Scientist: The binder covers a patch of strands, neighboring loops and helix edges on a bacterial PD(D/E)XK endonuclease domain-containing protein.

The target sequence is MKPSHDPSRIGDLAEHYAITWLWDLGYHVFKNCGCTGPIDIVALDPEGNATFIDVKSYKDGRLSAKTPIQKELNVQYVHYNSNTRKCRFVRHRK

The starting minibinder is QLSPAELSLSRIVDENAPYYDGFDEEFRDRILARLFAQAANGGAGNFSSAAALDAEDLEFLRRRRRQ

In silico complex, binder last:
């Protein structure tokens, strides 16, 4: 299996792209190094506001349902597009 | 007694602390107080909490990040 086609590898890759993208935007980034918990990334903006982030790489921006704890914490999704290698915040009101 | 959210946040902060020069226990506690307050406030990021990080805290993170 080539590394770029392994589903686990794609998820890890998405997180690393998200981290560098957030750094370019001026965030301080705390990455969840484990495989557990509702949050992949804690990002602090220049004013000190935290955003709790879960990184998604599903095609067409389709998202799995948020867990109850993710809903409670207002976890934001960042989507990594593996075709373009670009990240964006997903609008969560729809 | 830490909630599941607070345990996750504590682990995340502790795992990242070695990447910052001078990230001591007092600074760790201030970061976590801010994050715990946000978690308790329904995840809202911008609120007038007494646990807010100030400009010196933010400059520390910027200045002390590992190369």
């Amino acid at each position: 299996m080539k590394p770029s086609h392994d589903p686990s590898r794609i998820g890890d890759l998405a997180e690393h792209y998200a981290i560098t993208w957030l750094w370019d935007l001026g965030y301080h980034v705390f990455k969840n190094c484990g495989c557990t918990g509702p949050i992949d990334i804690v990002a602090l903006d220049p004013e000190g506001n935290a955003t709790f982030i879960d990184v998604k790489s599903y095609k067409d921006g389709r998202l799995s349902a948020k867990t109850p704890i993710q809903k409670e914490l207002n976890v934001q999704y960042v989507h990594y597009n593996s075709n373009t290698r670009k990240c964006r915040f997903v609008r969560h009101r729809k | 007694q830490l909630s599941p959210a607070e345990l996750s946040l504590s682990r995340i902060v502790d795992e990242n602390a070695p990447y910052y020069d001078g990230f001591d226990e007092e600074f760790r506690d201030r970061i976590l107080a801010r994050l715990f307050a946000q978690a308790a406030n329904g995840g809202a990021g911008n609120f007038s909490s007494a646990a807010a990080l100030d400009a010196e805290d933010l400059e520390f993170l910027r200045r002390r990040r590992r190369q």

What is that surface like?

Colleague: Target F30, V42, L44 and F52 form a hydrophobic face, bordered by polar side chains and exposed backbone. All structures here are computed, and whether an edit strengthens, weakens or maintains binding is calculated, not measured. Edited residues are always the binder's, and the partners they touch are the target's.

Scientist: Round one changes G to P at position 45, a loop residue grazing N49. What happens?

Colleague: It is favored by the calculation and becomes the current lead. P45 rests against N49, while binder L61 and R64 gain hydrogen bonds to H28 and the V29 backbone, respectively. Proline may stiffen the loop in a useful shape.

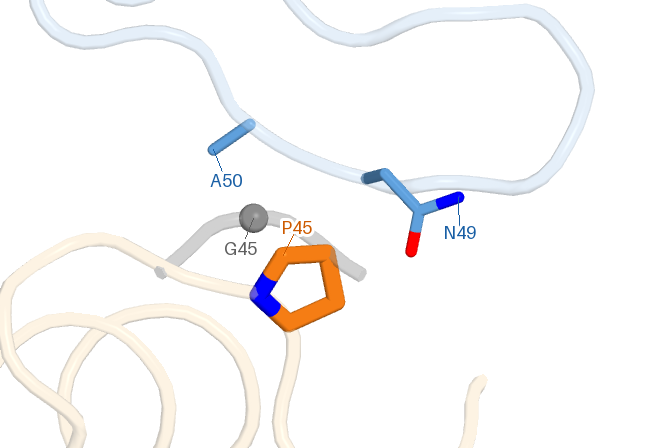
G to P at position 45 near target N49 and A50, with the old residue gray, the new orange and the target blue. Throughout, dashed lines are the polar contacts of just the one model drawn; the text follows the consensus of the predictions, so the two can differ.

Scientist: Next come R to H at 11, N to E at 16 and L to V at 35. In helix 1, R11 hydrogen-bonds to N32 and T36, while N16 touches F30 and bonds to the K31 backbone. L35, in helix 2, meets V42.

Colleague: The set comes out far behind in the prediction, with no reliable placement for the binder. Disrupted hydrogen bonds are a plausible cause.

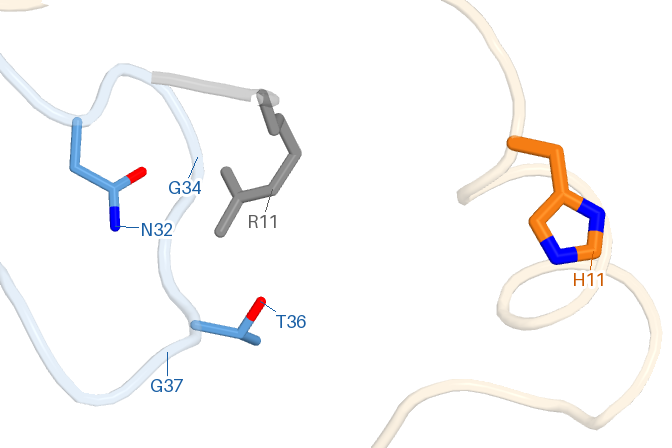
R to H at 11, overlaid on the earlier pose near target N32 and T36.

Scientist: What about S to A at 8, L to Y at 9 and L to F at 61? S8 brushes P38, L9 contacts I39 and F52, and L61 in helix 3 meets H28 and F30.

Colleague: They are strongly disfavored by the calculation. No convincing complex emerges, perhaps because the larger rings fit poorly where the leucines sit.

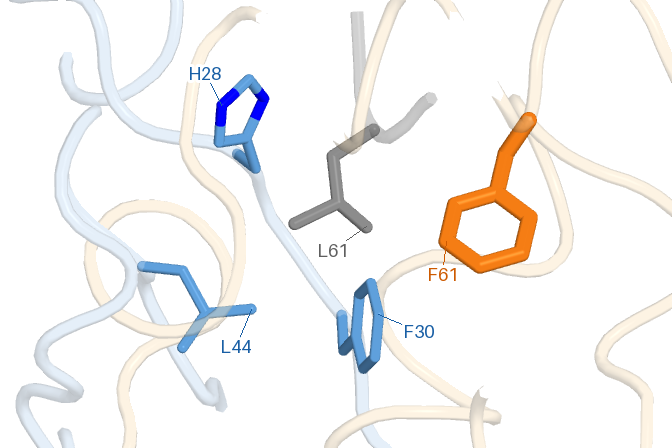
L to F at 61, overlaid on the earlier pose near target H28, F30 and L44.

Scientist: Round four combines A to I at 5, R to N at 34, L to F at 35 and Q to V at 38. A5 touches L73 and L35 touches V42. R34 hydrogen-bonds to the backbone of E47 and G48, and Q38 to that of A50.

Colleague: This is predicted to improve binding, and all four carry forward. I5 reaches P38 and L73, F35 spans F30, V42, L44 and A50, and V38 meets F52. Binder F23 and I31 also settle against F30, and A39 against F52. Broader hydrophobic coverage apparently outweighs losing those hydrogen bonds and some packing by binder L9 and I12, though no single edit can take credit.

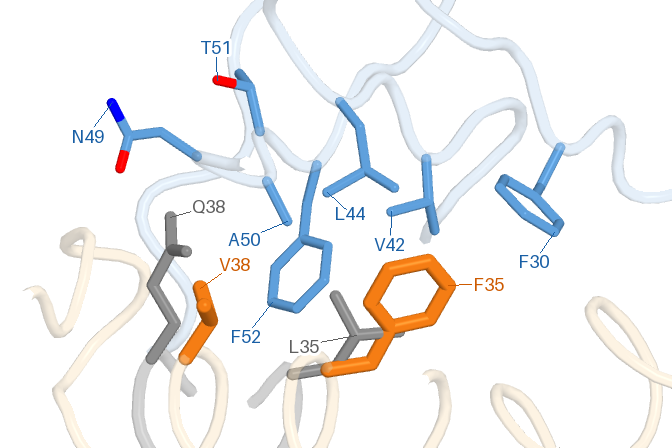
L to F at 35 and Q to V at 38, with target F30, V42, L44, A50 and F52.

Scientist: And R to F at 11 alone, where arginine hydrogen-bonds to T36?

Colleague: It is predicted to be highly deleterious, leaving no dependable pose. Phenylalanine's side chain cannot donate that bond, which may be why.

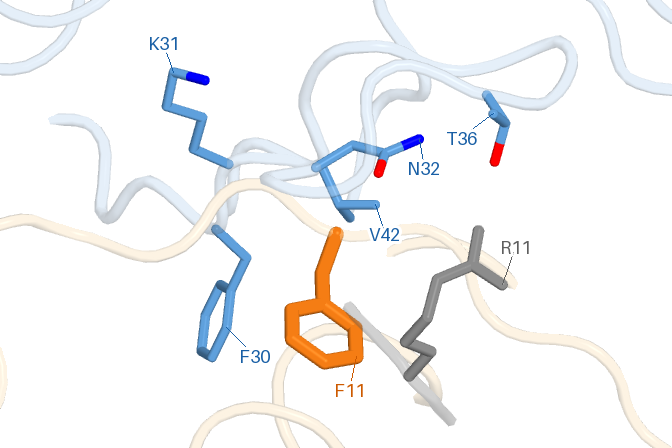
R to F at 11, overlaid on the earlier pose near target F30, N32 and T36.

Scientist: Suppose that same partner of T36 changes from R to E at 11.

Colleague: That also falls far behind in the prediction, without a credible complex. Polarity alone seems insufficient; arginine's reach, positive charge or hydrogen-bond donors may matter.

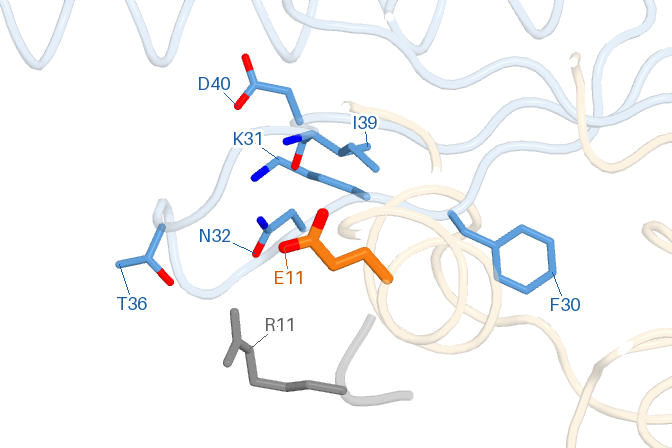
R to E at 11, overlaid on the earlier pose near target N32, T36 and D40.

Scientist: Round seven has I to V at 12, E to G at 15 and L to W at 58. I12 lies against F30 and N32, E15 bonds to the C33 backbone, and L58 touches E47 and G48.

Colleague: The calculation strongly disfavors them and cannot place the binder reliably. Glycine removes a bonding side chain and may loosen helix 1, although either size change could contribute.

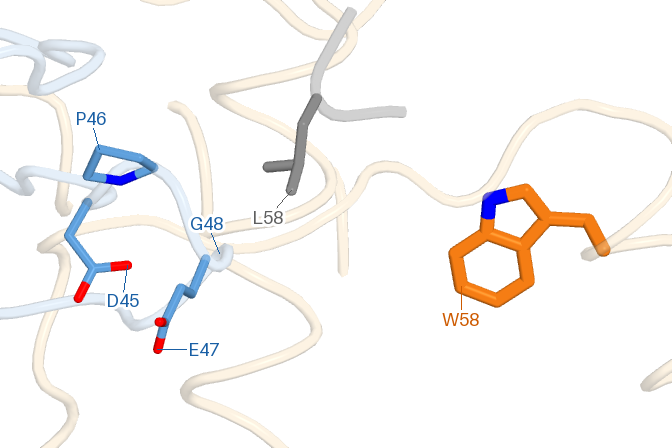
L to W at 58, overlaid on the earlier pose near target E47 and G48.

Scientist: How about V to P at 13, I to K at 31 and G to V at 43? V13 grazes F30, I31 presses against it, and loop residue G43 skims F52, E72, L73 and N74.

Colleague: They are predicted to impair binding severely, with no trustworthy pose. Proline could break helix 1, and lysine would bring charge onto a hydrophobic face.

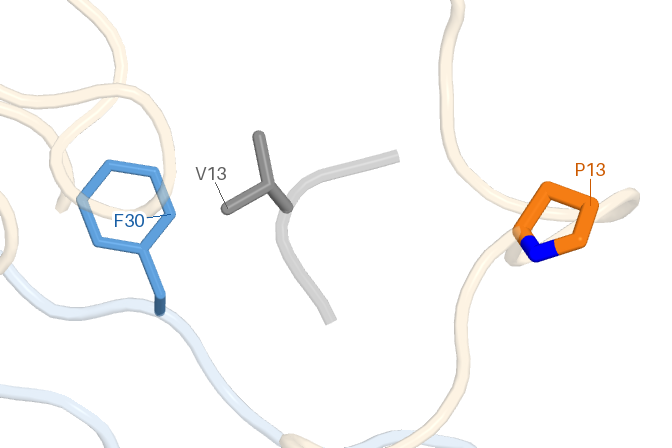
V to P at 13, overlaid on the earlier pose near target F30.

Scientist: Round nine joins G to V at 43 with E to M at 15 and V to F at 38. G43 lies near N74, E15 bonds to C33, and V38 touches F52.

Colleague: This is computed to be very unfavorable, and the binder's position is uncertain. Methionine probably forfeits the hydrogen bond, while the other two may crowd the target.

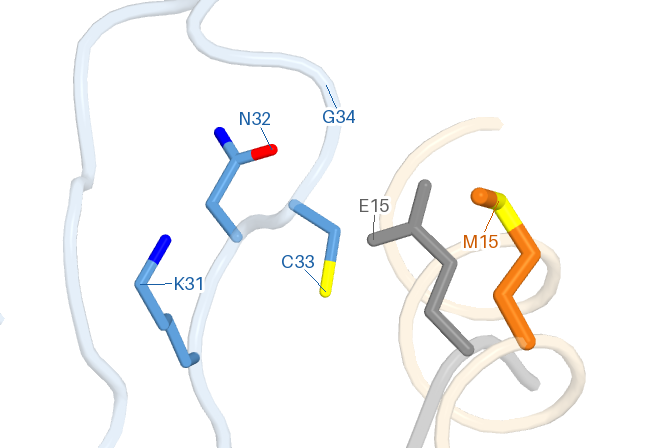
E to M at 15, overlaid on the earlier pose near target N32 and C33.

Scientist: Then I to L at 12, G to L at 43 and R to S at 62? I12 contacts F30 and N32, G43 skims the patch around L73, and R62 brushes H28.

Colleague: The variant comes out behind in the prediction. L12 adds K31 and V42, but L43 holds no steady contact, and binder F23, P45 and R65 lose their packing on F30, N49 and W23. Those losses may outweigh the local gain.

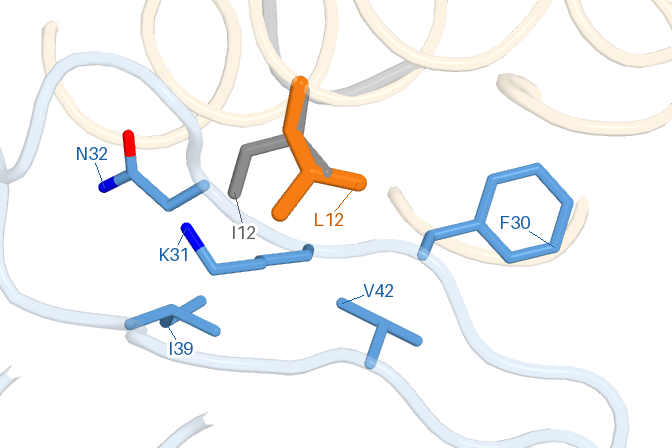
I to L at 12, with target F30, K31, N32 and V42.

Scientist: What of D to E at 21, a loop position without a stable partner?

Colleague: It is predicted to be neutral, so the current lead stays. E21 likewise finds no partner, as might be expected for a conservative edit away from the interface.

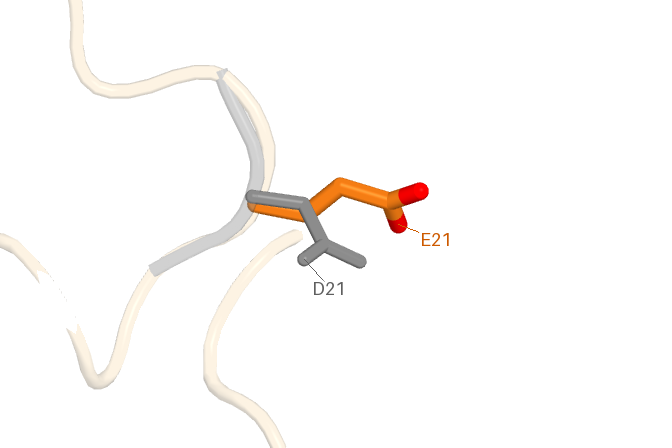
D to E at 21, with no target residue close enough to draw.

Scientist: Round twelve makes G to Y at 43, F to H at 47, R to F at 64 and R to V at 65. G43 skims N74 and its neighbors, F47 rests on N49, R64 now has no steady partner, and R65 lies against W23.

Colleague: Together they are heavily disfavored by the calculation. Y43 meets N74 and binder N34 bonds to the G48 backbone, but H47 leaves N49, and F64 and V65 only graze the target. Weaker packing at N49 and W23 may be responsible.

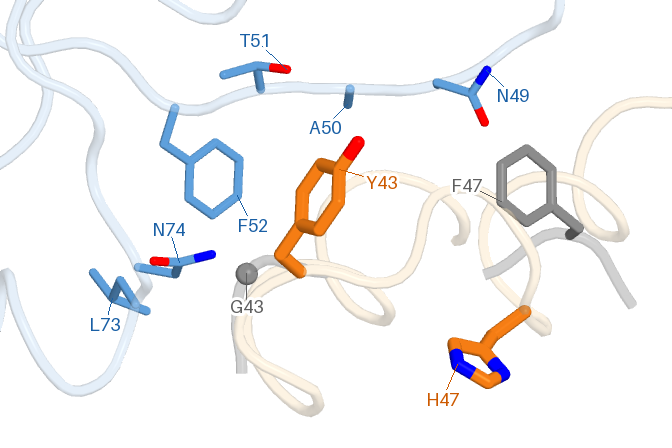
G to Y at 43 and F to H at 47, with target N49 and N74.

Scientist: Now take R to F at 11, F to T at 23 and R to Y at 65, whose present partners are T36, F30 and W23, respectively.

Colleague: The prediction puts this far behind, with no settled pose. The edit at 11 does that alone, so we learn little about the others.

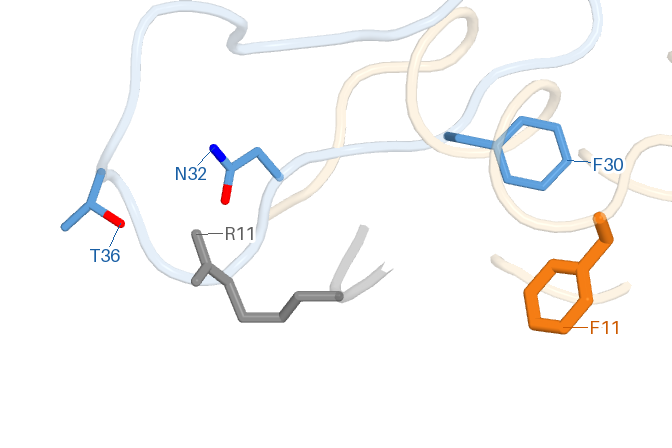
R to F at 11, overlaid on the earlier pose beside target F30, N32 and T36.

Scientist: And S to L at 8, in helix 1, where serine makes no lasting contact?

Colleague: Predicted binding is about unchanged, and the edit is not kept. L8 meets P38 and binder I5 reaches I69, but these added contacts bring no evident benefit.

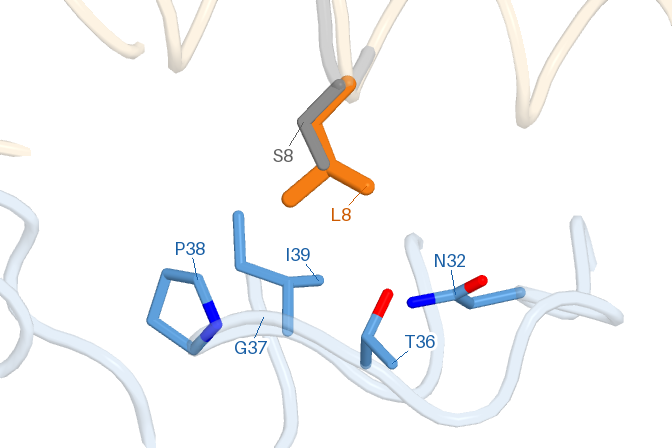
S to L at 8, with target G37, P38 and I39.

Scientist: Round fifteen brings N to L at 34, A to M at 39, L to I at 61 and R to Y at 64. N34 brushes L44, G48 and A50, A39 touches F52, L61 touches H28, and R64 is unpartnered.

Colleague: The combination is computed to be strongly unfavorable. M39 adds L73, I61 adds L44 and a backbone hydrogen bond to H28, and Y64 meets H28. However, binder L53, L58 and R65 lose L44, G48 and W23, respectively. Helix 3 may shift, though the contacts hardly explain so large a drop.

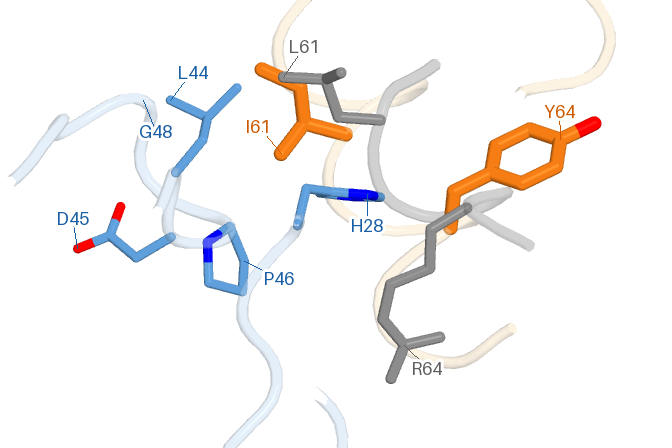
L to I at 61 and R to Y at 64 near target H28 and L44, with the old binder overlaid on the new pose.

Scientist: What follows from I to E at 5, L to N at 9, R to V at 11 and F to V at 47? I5 covers P38 and L73, L9 meets F52, R11 bonds to T36, and F47 touches N49.

Colleague: A large loss of binding is predicted, without a reliable arrangement. Losing arginine may suffice, and polar residues at 5 and 9 probably suit their hydrophobic partners poorly.

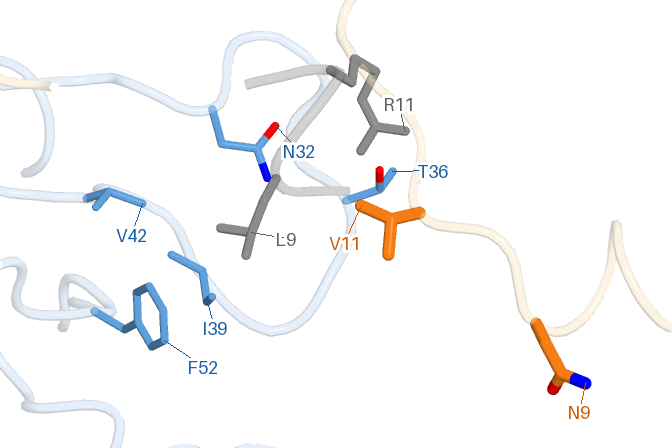
R to V at 11 and L to N at 9, overlaid on the earlier pose near target T36 and F52.

Scientist: Consider V to W at 13, I to V at 31 and A to I at 39. V13 and I31 adjoin F30, while A39 faces F52.

Colleague: These are predicted to be severely deleterious, and no clear pose emerges. Extra bulk at 13 and 39, or less at 31, could spoil the fit.

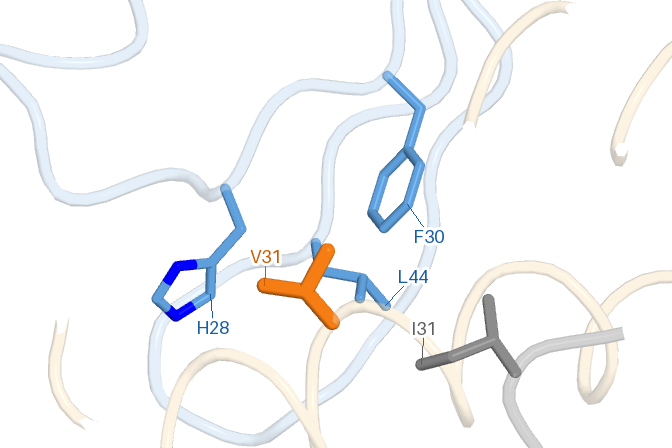
I to V at 31, overlaid on the earlier pose near target H28, F30 and L44.

Scientist: Round eighteen has A to R at 44, F to L at 47 and R to E at 64. Only F47 has a steady partner, N49.

Colleague: This comes out ahead in the prediction and becomes the current lead. In the loop, R44 lies against N74 and L47 keeps N49, while E64 remains unpartnered. Arginine's reach may help, but the edits are not separated.

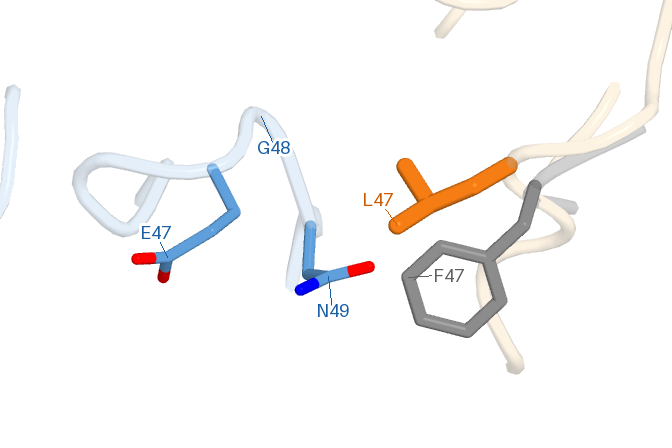
F to L at 47, with target E47, G48 and N49.

Scientist: And L to I at 9, S to A at 10 and L to P at 47? L9 contacts F52, S10 has no regular partner, and L47 contacts N49.

Colleague: The calculation disfavors them. I9 keeps F52 and A10 stays free, but P47 loses N49 and binder F23 loses F30. That may outweigh new contacts from binder I5, I12 and N34.

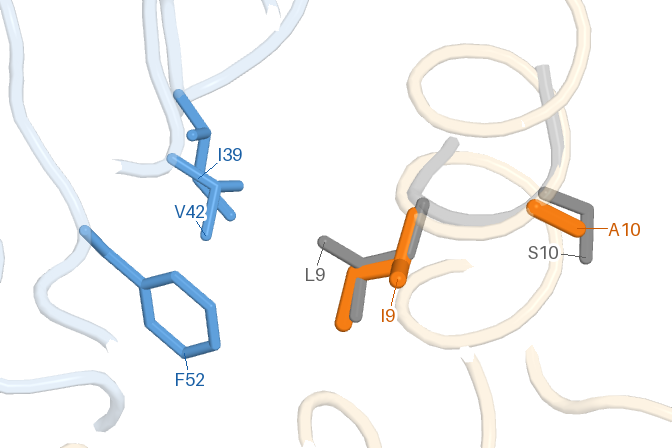
L to I at 9 and S to A at 10, with target I39, V42 and F52.

Scientist: Which design is best overall?

Colleague: The one from round eighteen, which also carries the edits of rounds one and four. It is far ahead of the start in the prediction, with a confidently modelled interface.

Its sequence is QLSPIELSLSRIVDENAPYYDGFDEEFRDRILANFFAVAANGGRPNLSSAAALDAEDLEFLRRERRQ

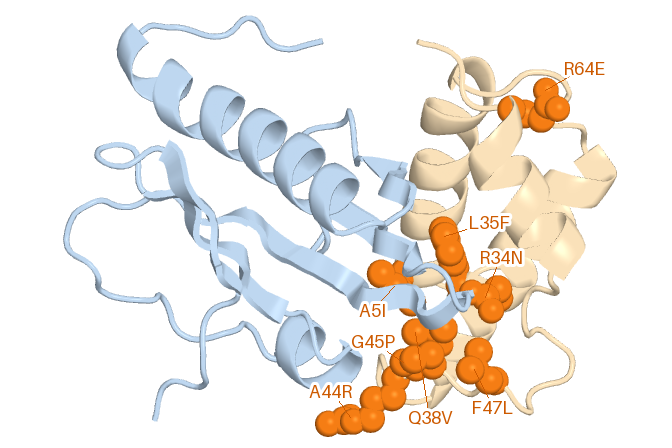
The final complex, with the target pale blue, the binder pale orange and side chains that differ from the start as orange spheres.

Scientist: So what does this target want from a binder?

Colleague: The predictions favor hydrophobic coverage of target F30, V42, L44 and F52, using aromatic binder residues at 23 and 35, aliphatic ones at 9, 12, 31 and 38, and alanine at 39. Alongside, binder R11, E15 and N16 hydrogen-bond to T36, C33 and K31, with the clearest evidence for keeping arginine at 11. Proline at 45 is favored on its own. Around the edge, the preferred design sets I5 against L73, R44 against N74, L47 against N49, L61 against H28 and R65 against W23.

The calculations argue against proline or glycine within helix 1, polar residues on the hydrophobic face, and added bulk at 39 or 43, though those warnings rest on combined edits. Extra contacts alone do not guarantee better predicted binding.